User: The target is an ATP-cone domain-containing protein from Candidatus Saccharibacteria.

Target sequence: MRVVVKSNGKIEKFDYKKLQRSLSETFLIVKSPEGQSNEFVKKTLLEFADWQKNKPEITSDDIRRQASGILQKIHPEAAYVYKNFKSII

Starting nanobody, numbered sequentially along the chain: QVQLVESGGGLVQAGGSLRLSCAVSGRTSSIADVGWFRQAPGKEREFVATINWVLGIPLYADSVKGRFTISRDTAKNMVFLQMNSLKIEDTALYYCAVETLSSSSSSNYVESMDYWGQGTQVTVSS

Modelled complex:
């Protein structure tokens, strides 16, 4: 089981569904067509999961930095929106 | 917008195995999780297992861990529940359900599901 250390020090089980929802919300904000958005969300999740596979503990800041870095290569506007939102993962 | 059709239920002896299938159609790109739930006579519907559609990461109820395996095939839009070492207590109507990306978060897995199948009966005899 993988865990996330939140900014307040609380430890939670990592839930990819929360990241998936945050990414989907980001693409709604940038008004990307749903078909493209779902493909970008899928690609971002797969790359994130690959990065995390050997990391049993990560922080909320790790999630934000890695997800925004992946998004930067795919959709720079979405990367900006995701990085600058107070999203909860 | 998402349709679910379960199959594979039936009568099986205790200790036996069954494999349930769920065919998923419609707006499959909106799916977050797919789950299996069950309802025994006189009881409330309960969580059995879920799987994240994109990543394939499963989660199981304690009562079925080590005996049941959830899996999915996104190319065929199928989700499966392999049930081994079946017990009389596993007798129930088994439902496939989908949680979409637009649904509200809930700690109650039943409440978070947006679409349900009709169910397939599993009966375990001694």
């Amino acid at each position: 089981m993988r865990v996330v250390v939140k900014s307040n020090g609380k430890i939670e089980k990592f839930d990819y569904k929360k990241l998936q929802r945050s990414l989907s919300e980001t693409f709604l904000i940038v008004k990307s067509p749903e078909g493209q958005s779902n493909e970008f969300v899928k690609k971002t999740l797969l790359e994130f999961a690959d990065w995390q596979k050997n990391k049993p503990e990560i922080t909320s800041d790790d999630i934000r930095r890695q997800a925004s870095g992946i998004l930067q290569k795919i959709h720079p506007e979405a990367a900006y929106v995701y990085k600058n939102f107070k999203s909860i993962i | 917008q998402v349709q679910l059709v379960e199959s594979g239920g039936g009568l099986v002896q205790a200790g036996g195995s069954l494999r349930l299938s769920c065919a998923v159609s419609g707006r499959t790109s909106s799916i977050a999780d797919v789950g299996w739930f069950r309802q025994a006579p006189g009881k409330e519907r309960e969580f059995v297992a879920t799987i994240n559609w994109v990543l394939g990461i499963p989660l199981y109820a304690d009562s079925v861990k080590g005996r049941f395996t959830i899996s999915r095939d996104t190319a065929k839009n199928m989700v499966f529940l392999q049930m081994n070492s079946l017990k009389i207590e596993d007798t129930a109507l088994y439902y496939c359900a989908v949680e979409t990306l637009s649904s509200s978060s809930s700690s109650n897995y039943v409440e978070s599901m947006d679409y349900w199948g009709q169910g397939t009966q599993v009966t375990v005899s001694s």

Advisor: All structures and binding effects described here come from prediction, not measurement.

User: What does N52Y in the binder's CDR2 do?

Advisor: It is predicted to be helpful. With Asn52, the nanobody has no reliable placement on the target. Tyr52 rests against target Tyr16, Lys17 and Gln20 and hydrogen-bonds to Gln20, so its larger, aromatic side chain probably provides a foothold on this helix. The mutant becomes the working design.

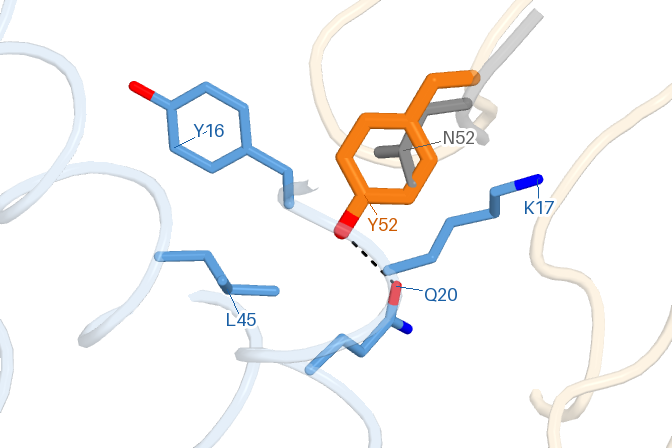
N52Y, with the old side chain gray, the new one orange, and target Tyr16, Lys17, Gln20 and Leu45 blue. These views use one predicted model apiece and draw its polar contacts as dashes; a bond that most other predictions lack is treated as absent in the text.

User: What about L101F in CDR3?

Advisor: This is predicted to be very harmful. Leu101 packs against target Gln20 while its backbone hydrogen-bonds to target Arg21. Phenylalanine leaves no dependable pose, perhaps because its rigid ring fits poorly there. Leucine stays.

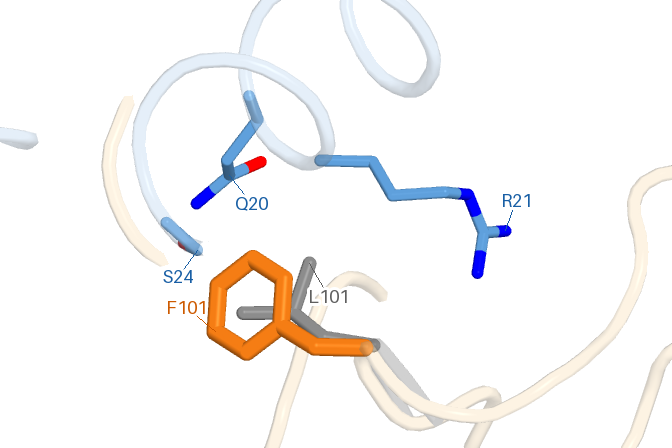
L101F beside target Gln20, Arg21 and Ser24.

User: And L59V in CDR2?

Advisor: The replacement is predicted to be harmless, but brings no gain. Neither side chain touches the target consistently, which probably explains the indifference. The working design keeps Leu59.

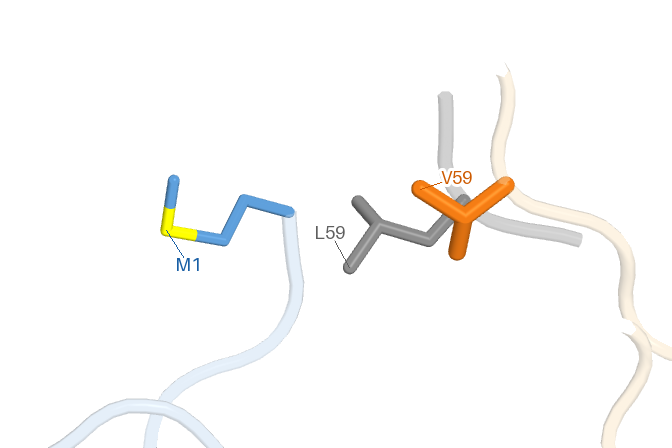
L59V with target Met1.

User: How does L101M fare?

Advisor: It is predicted to be harmful. Methionine preserves leucine's contacts with target Gln20 and Arg21 and adds packing against Arg21, so the contacts don't explain the decline. Its greater flexibility may carry a cost. Leu101 remains.

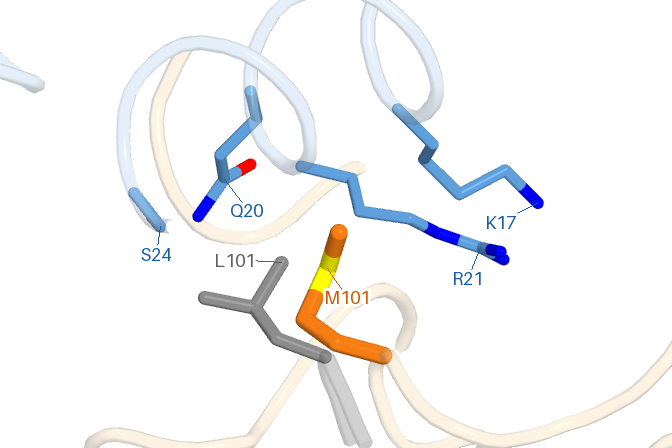
L101M among target Lys17, Gln20, Arg21 and Ser24.

User: What if D33N in CDR1 is combined with E99D in CDR3?

Advisor: Together they are predicted to be very helpful. Previously, binder Asp33 and Glu99 both formed salt bridges with target Lys17, and Glu99 also paired with target Arg21. Now Asn33 makes no lasting contact, while the shorter Asp99 packs against Lys17 and keeps that salt bridge. Binder Tyr52 stops packing against this lysine, but binder Ser103 and the backbone of Thr100 gain hydrogen bonds to it.

CDR3 seems to close more snugly around Lys17, though neither replacement can be credited alone. Both enter the working design.

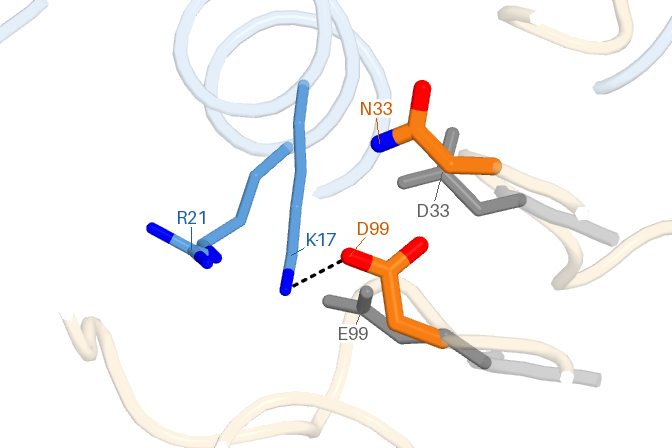
E99D and D33N with target Lys17 and Arg21.

User: What happens with S105W in CDR3?

Advisor: The prediction is that it is very harmful. Ser105 only grazes target Arg21, whereas tryptophan lies against target Lys18. Meanwhile, binder Arg27 loses its salt bridge to target Glu34, and binder Tyr52 switches its hydrogen bond from target Gln20 to Asp15. The bulky ring may shift the whole nanobody. Ser105 is kept.

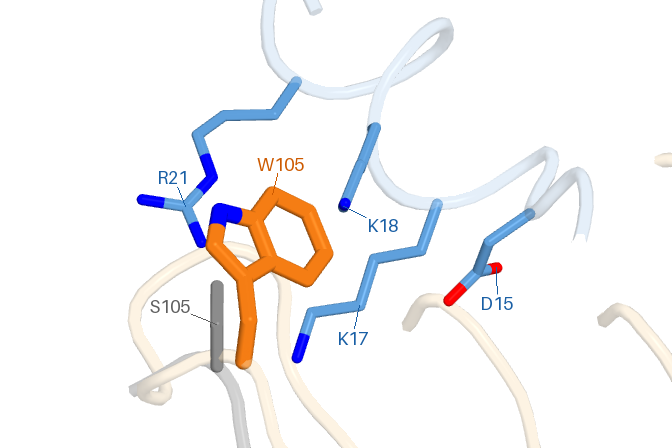
S105W near target Asp15, Lys17, Lys18 and Arg21.

User: And L101Y?

Advisor: It is predicted to be very harmful. Leucine's contacts with target Gln20 and Arg21 give way to an uncertain pose. As with phenylalanine, an aromatic ring seems unsuited to this spot, even with a hydroxyl added. Leucine stays.

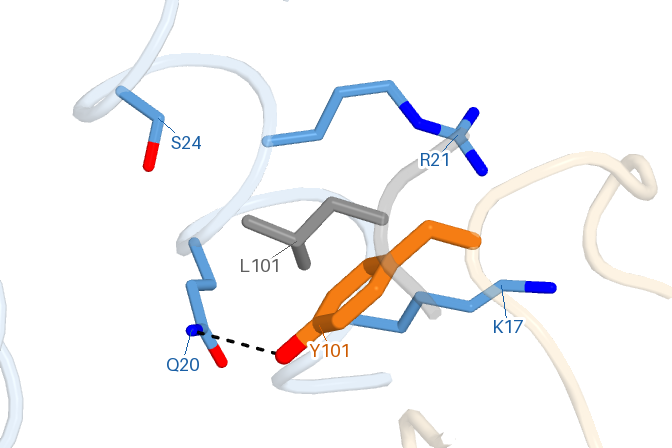
L101Y beside target Lys17, Gln20, Arg21 and Ser24.

User: What about Y52L together with L59Q?

Advisor: The pair is predicted to be very harmful. Leu52 still meets target Tyr16 but lacks tyrosine's packing and hydrogen bond with target Gln20. Binder residue 59 only brushes target Lys13 either way. That points toward position 52, although this mutant doesn't separate the two effects. Neither replacement is kept.

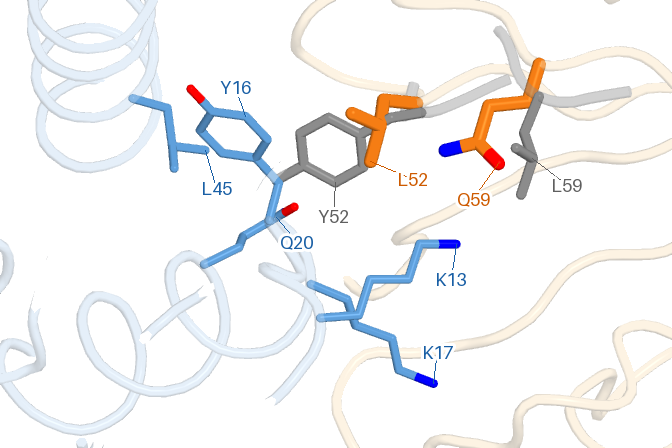
Y52L and L59Q with target Lys13, Tyr16, Lys17 and Gln20.

User: How does T100W in CDR3 do?

Advisor: This replacement is predicted to be harmful. Both residues hydrogen-bond to target Lys17 through their backbone, so the contacts offer no clear cause. Tryptophan adds bulk without finding a target partner, and Thr100 remains.

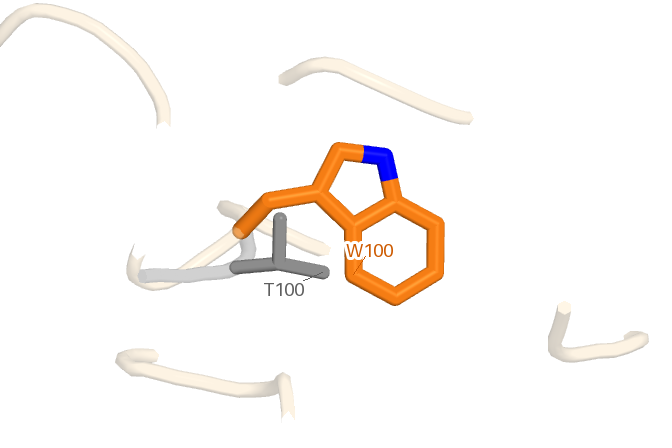
T100W, with no target residue near enough to be drawn.

User: What does L55V in CDR2 do?

Advisor: It is predicted to be helpful. Leu55 sits on a hydrophobic patch formed by target Tyr16, Leu45, Leu46 and Ala49. Valine keeps all but Leu46, which binder Val54 now reaches. Binder Tyr52 also trades its hydrogen bond to target Gln20 for one to Asp15. A shorter nonpolar side chain may let the loop settle more comfortably on the patch. Val55 joins the working design.

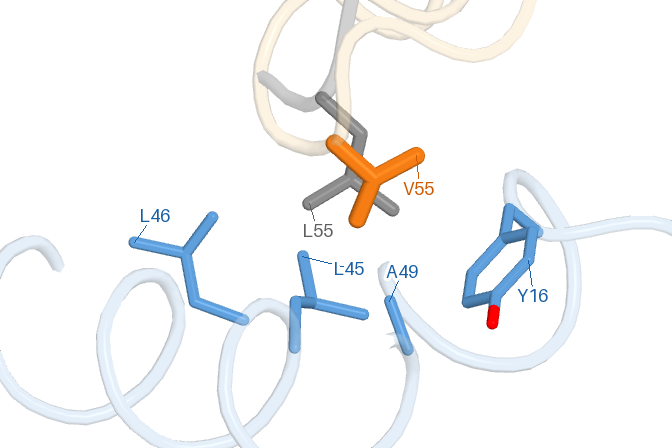
L55V against target Tyr16, Leu45, Leu46 and Ala49.

User: And Y52G?

Advisor: Glycine here is predicted to be very harmful. Tyr52 hydrogen-bonds to target Asp15 and packs against Tyr16. Without that side chain, the nanobody docks differently, with Gly52 just skimming target Pro56 and Glu57. Tyrosine appears to help set the orientation, and it stays.

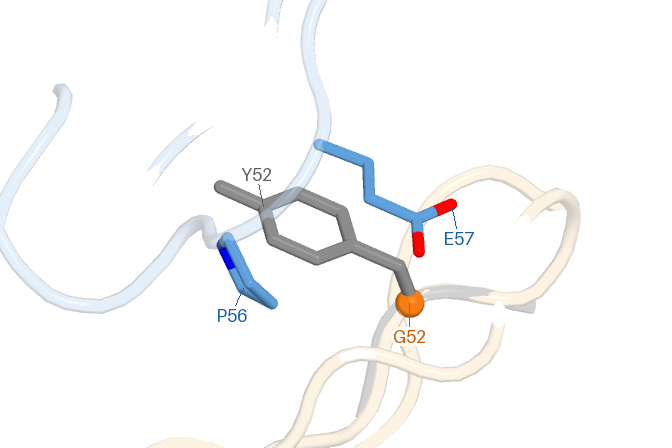
Y52G near target Pro56 and Glu57, with the old binder laid onto the new pose.

User: What about S104D in CDR3?

Advisor: It is predicted to be harmless, leaving things about level. Serine's backbone hydrogen bond to target Lys17 is lost, and aspartate only grazes target Lys17 and Arg21, forming no salt bridge despite its charge. Binder Tyr52 gains packing against target Asp15 and a hydrogen bond to the Tyr16 backbone, which may compensate. The working design retains Ser104.

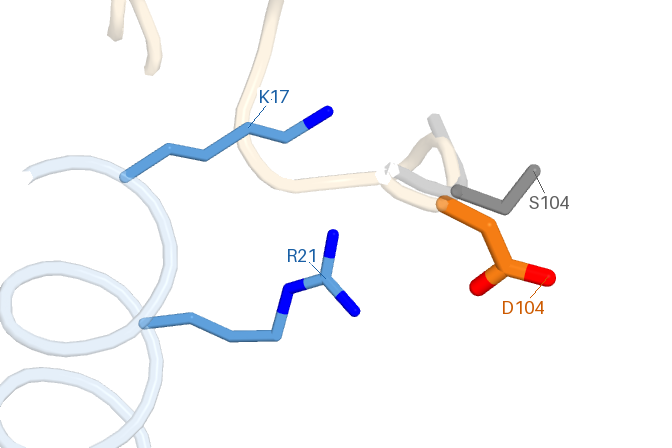
S104D beside target Lys17 and Arg21.

User: How does S103W fare?

Advisor: The change is predicted to be harmful. Ser103 hydrogen-bonds to target Lys17 and Arg21 through its backbone, and to Lys17 through its hydroxyl. Tryptophan holds no stable contact, probably because it is too large to tuck in as serine does. Serine stays.

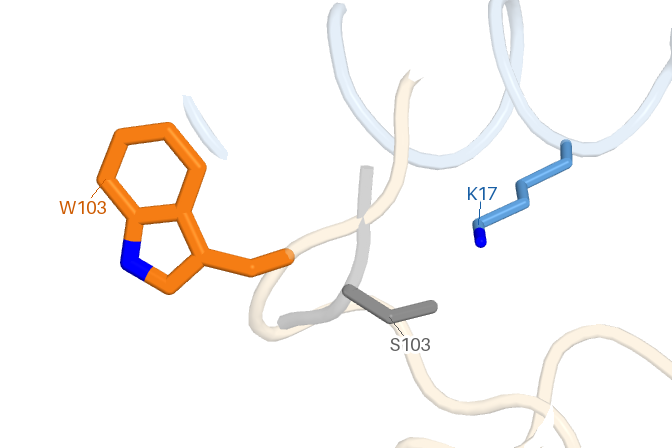
S103W with target Lys17.

User: What happens with V55K?

Advisor: Lysine is predicted to be very harmful. Val55 nestles against target Tyr16, Leu45 and Ala49, whereas the mutant has no convincing placement. Burying a long, charged side chain in this nonpolar patch is likely costly. Val55 is kept.

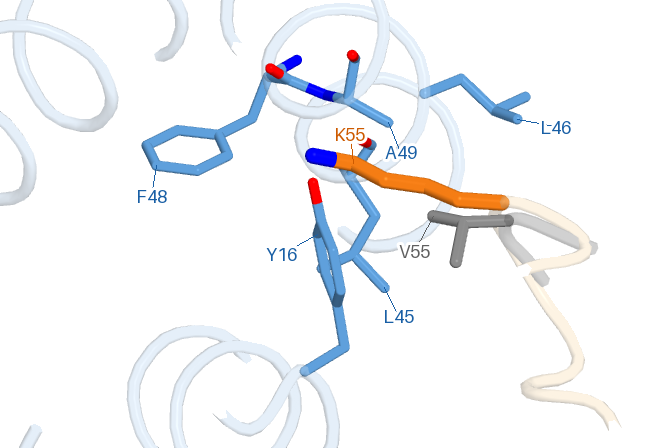
V55K laid onto the earlier design's pose, with target Tyr16, Leu45, Leu46, Phe48 and Ala49.

User: And S29R in CDR1?

Advisor: This one is predicted to be harmless, with no real advantage. Serine and arginine both lie against target Asn38, and the added charge finds no salt-bridge partner. Ser29 remains.

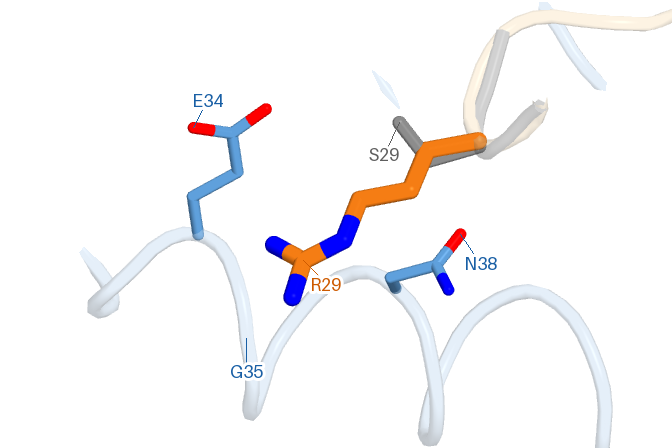
S29R near target Glu34, Gly35 and Asn38.

User: What about D99Y with S103D?

Advisor: The combination is predicted to be very harmful. Asp99 and Ser103 hold target Lys17 by a salt bridge and hydrogen bonds, and the mutant cannot be placed reliably. Disrupting that arrangement is a plausible cause, but the blame can't be divided between the replacements. Neither is carried forward.

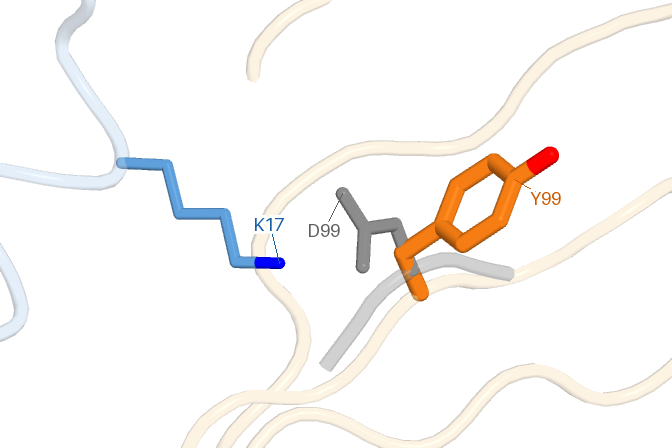
D99Y laid onto the earlier design's pose, with target Lys17.

User: Which design is best overall, and what does this target want from a binder?

Advisor: The best carries D33N, N52Y, L55V and E99D. It is predicted to be far better than the start, with a confidently modelled interface.

Final sequence: QVQLVESGGGLVQAGGSLRLSCAVSGRTSSIANVGWFRQAPGKEREFVATIYWVVGIPLYADSVKGRFTISRDTAKNMVFLQMNSLKIEDTALYYCAVDTLSSSSSSNYVESMDYWGQGTQVTVSS

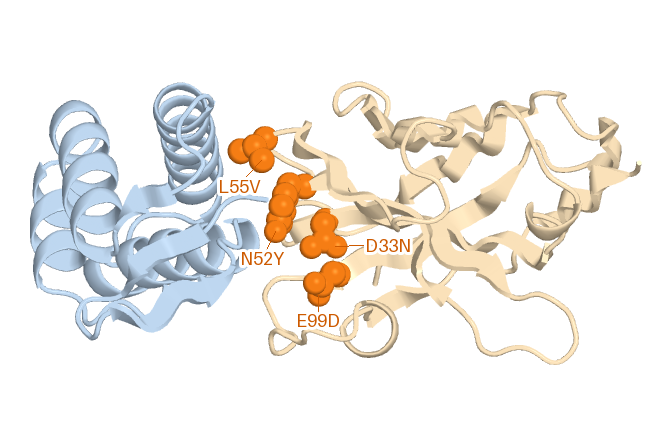
The whole final complex, with the target pale blue, the binder pale orange, and side chains that differ from the start as orange spheres.

In CDR2, the predictions favor tyrosine at position 52, where it offers both a ring and a hydroxyl, and compact nonpolar side chains nearby. Binder Val54, Val55 and Ile57 together cover target Tyr16, Leu45, Leu46 and Ala49, with valine preferred over leucine at 55.

In CDR3, they favor a close polar fit around target Lys17: a short acid at 99, tested together with neutral Asn33, a small serine at 103, and backbone hydrogen bonds from Thr100 and Ser104. Leucine is the preferred residue tried at 101, against target Gln20 and Arg21. Binder Arg27 adds a salt bridge to target Glu34.

The predictions argue against aromatics or methionine at binder position 101, tryptophan at 100, 103 or 105, lysine at 55, and removing the tyrosine at 52. Extra charge at 29 or 104 is tolerated but offers no predicted benefit.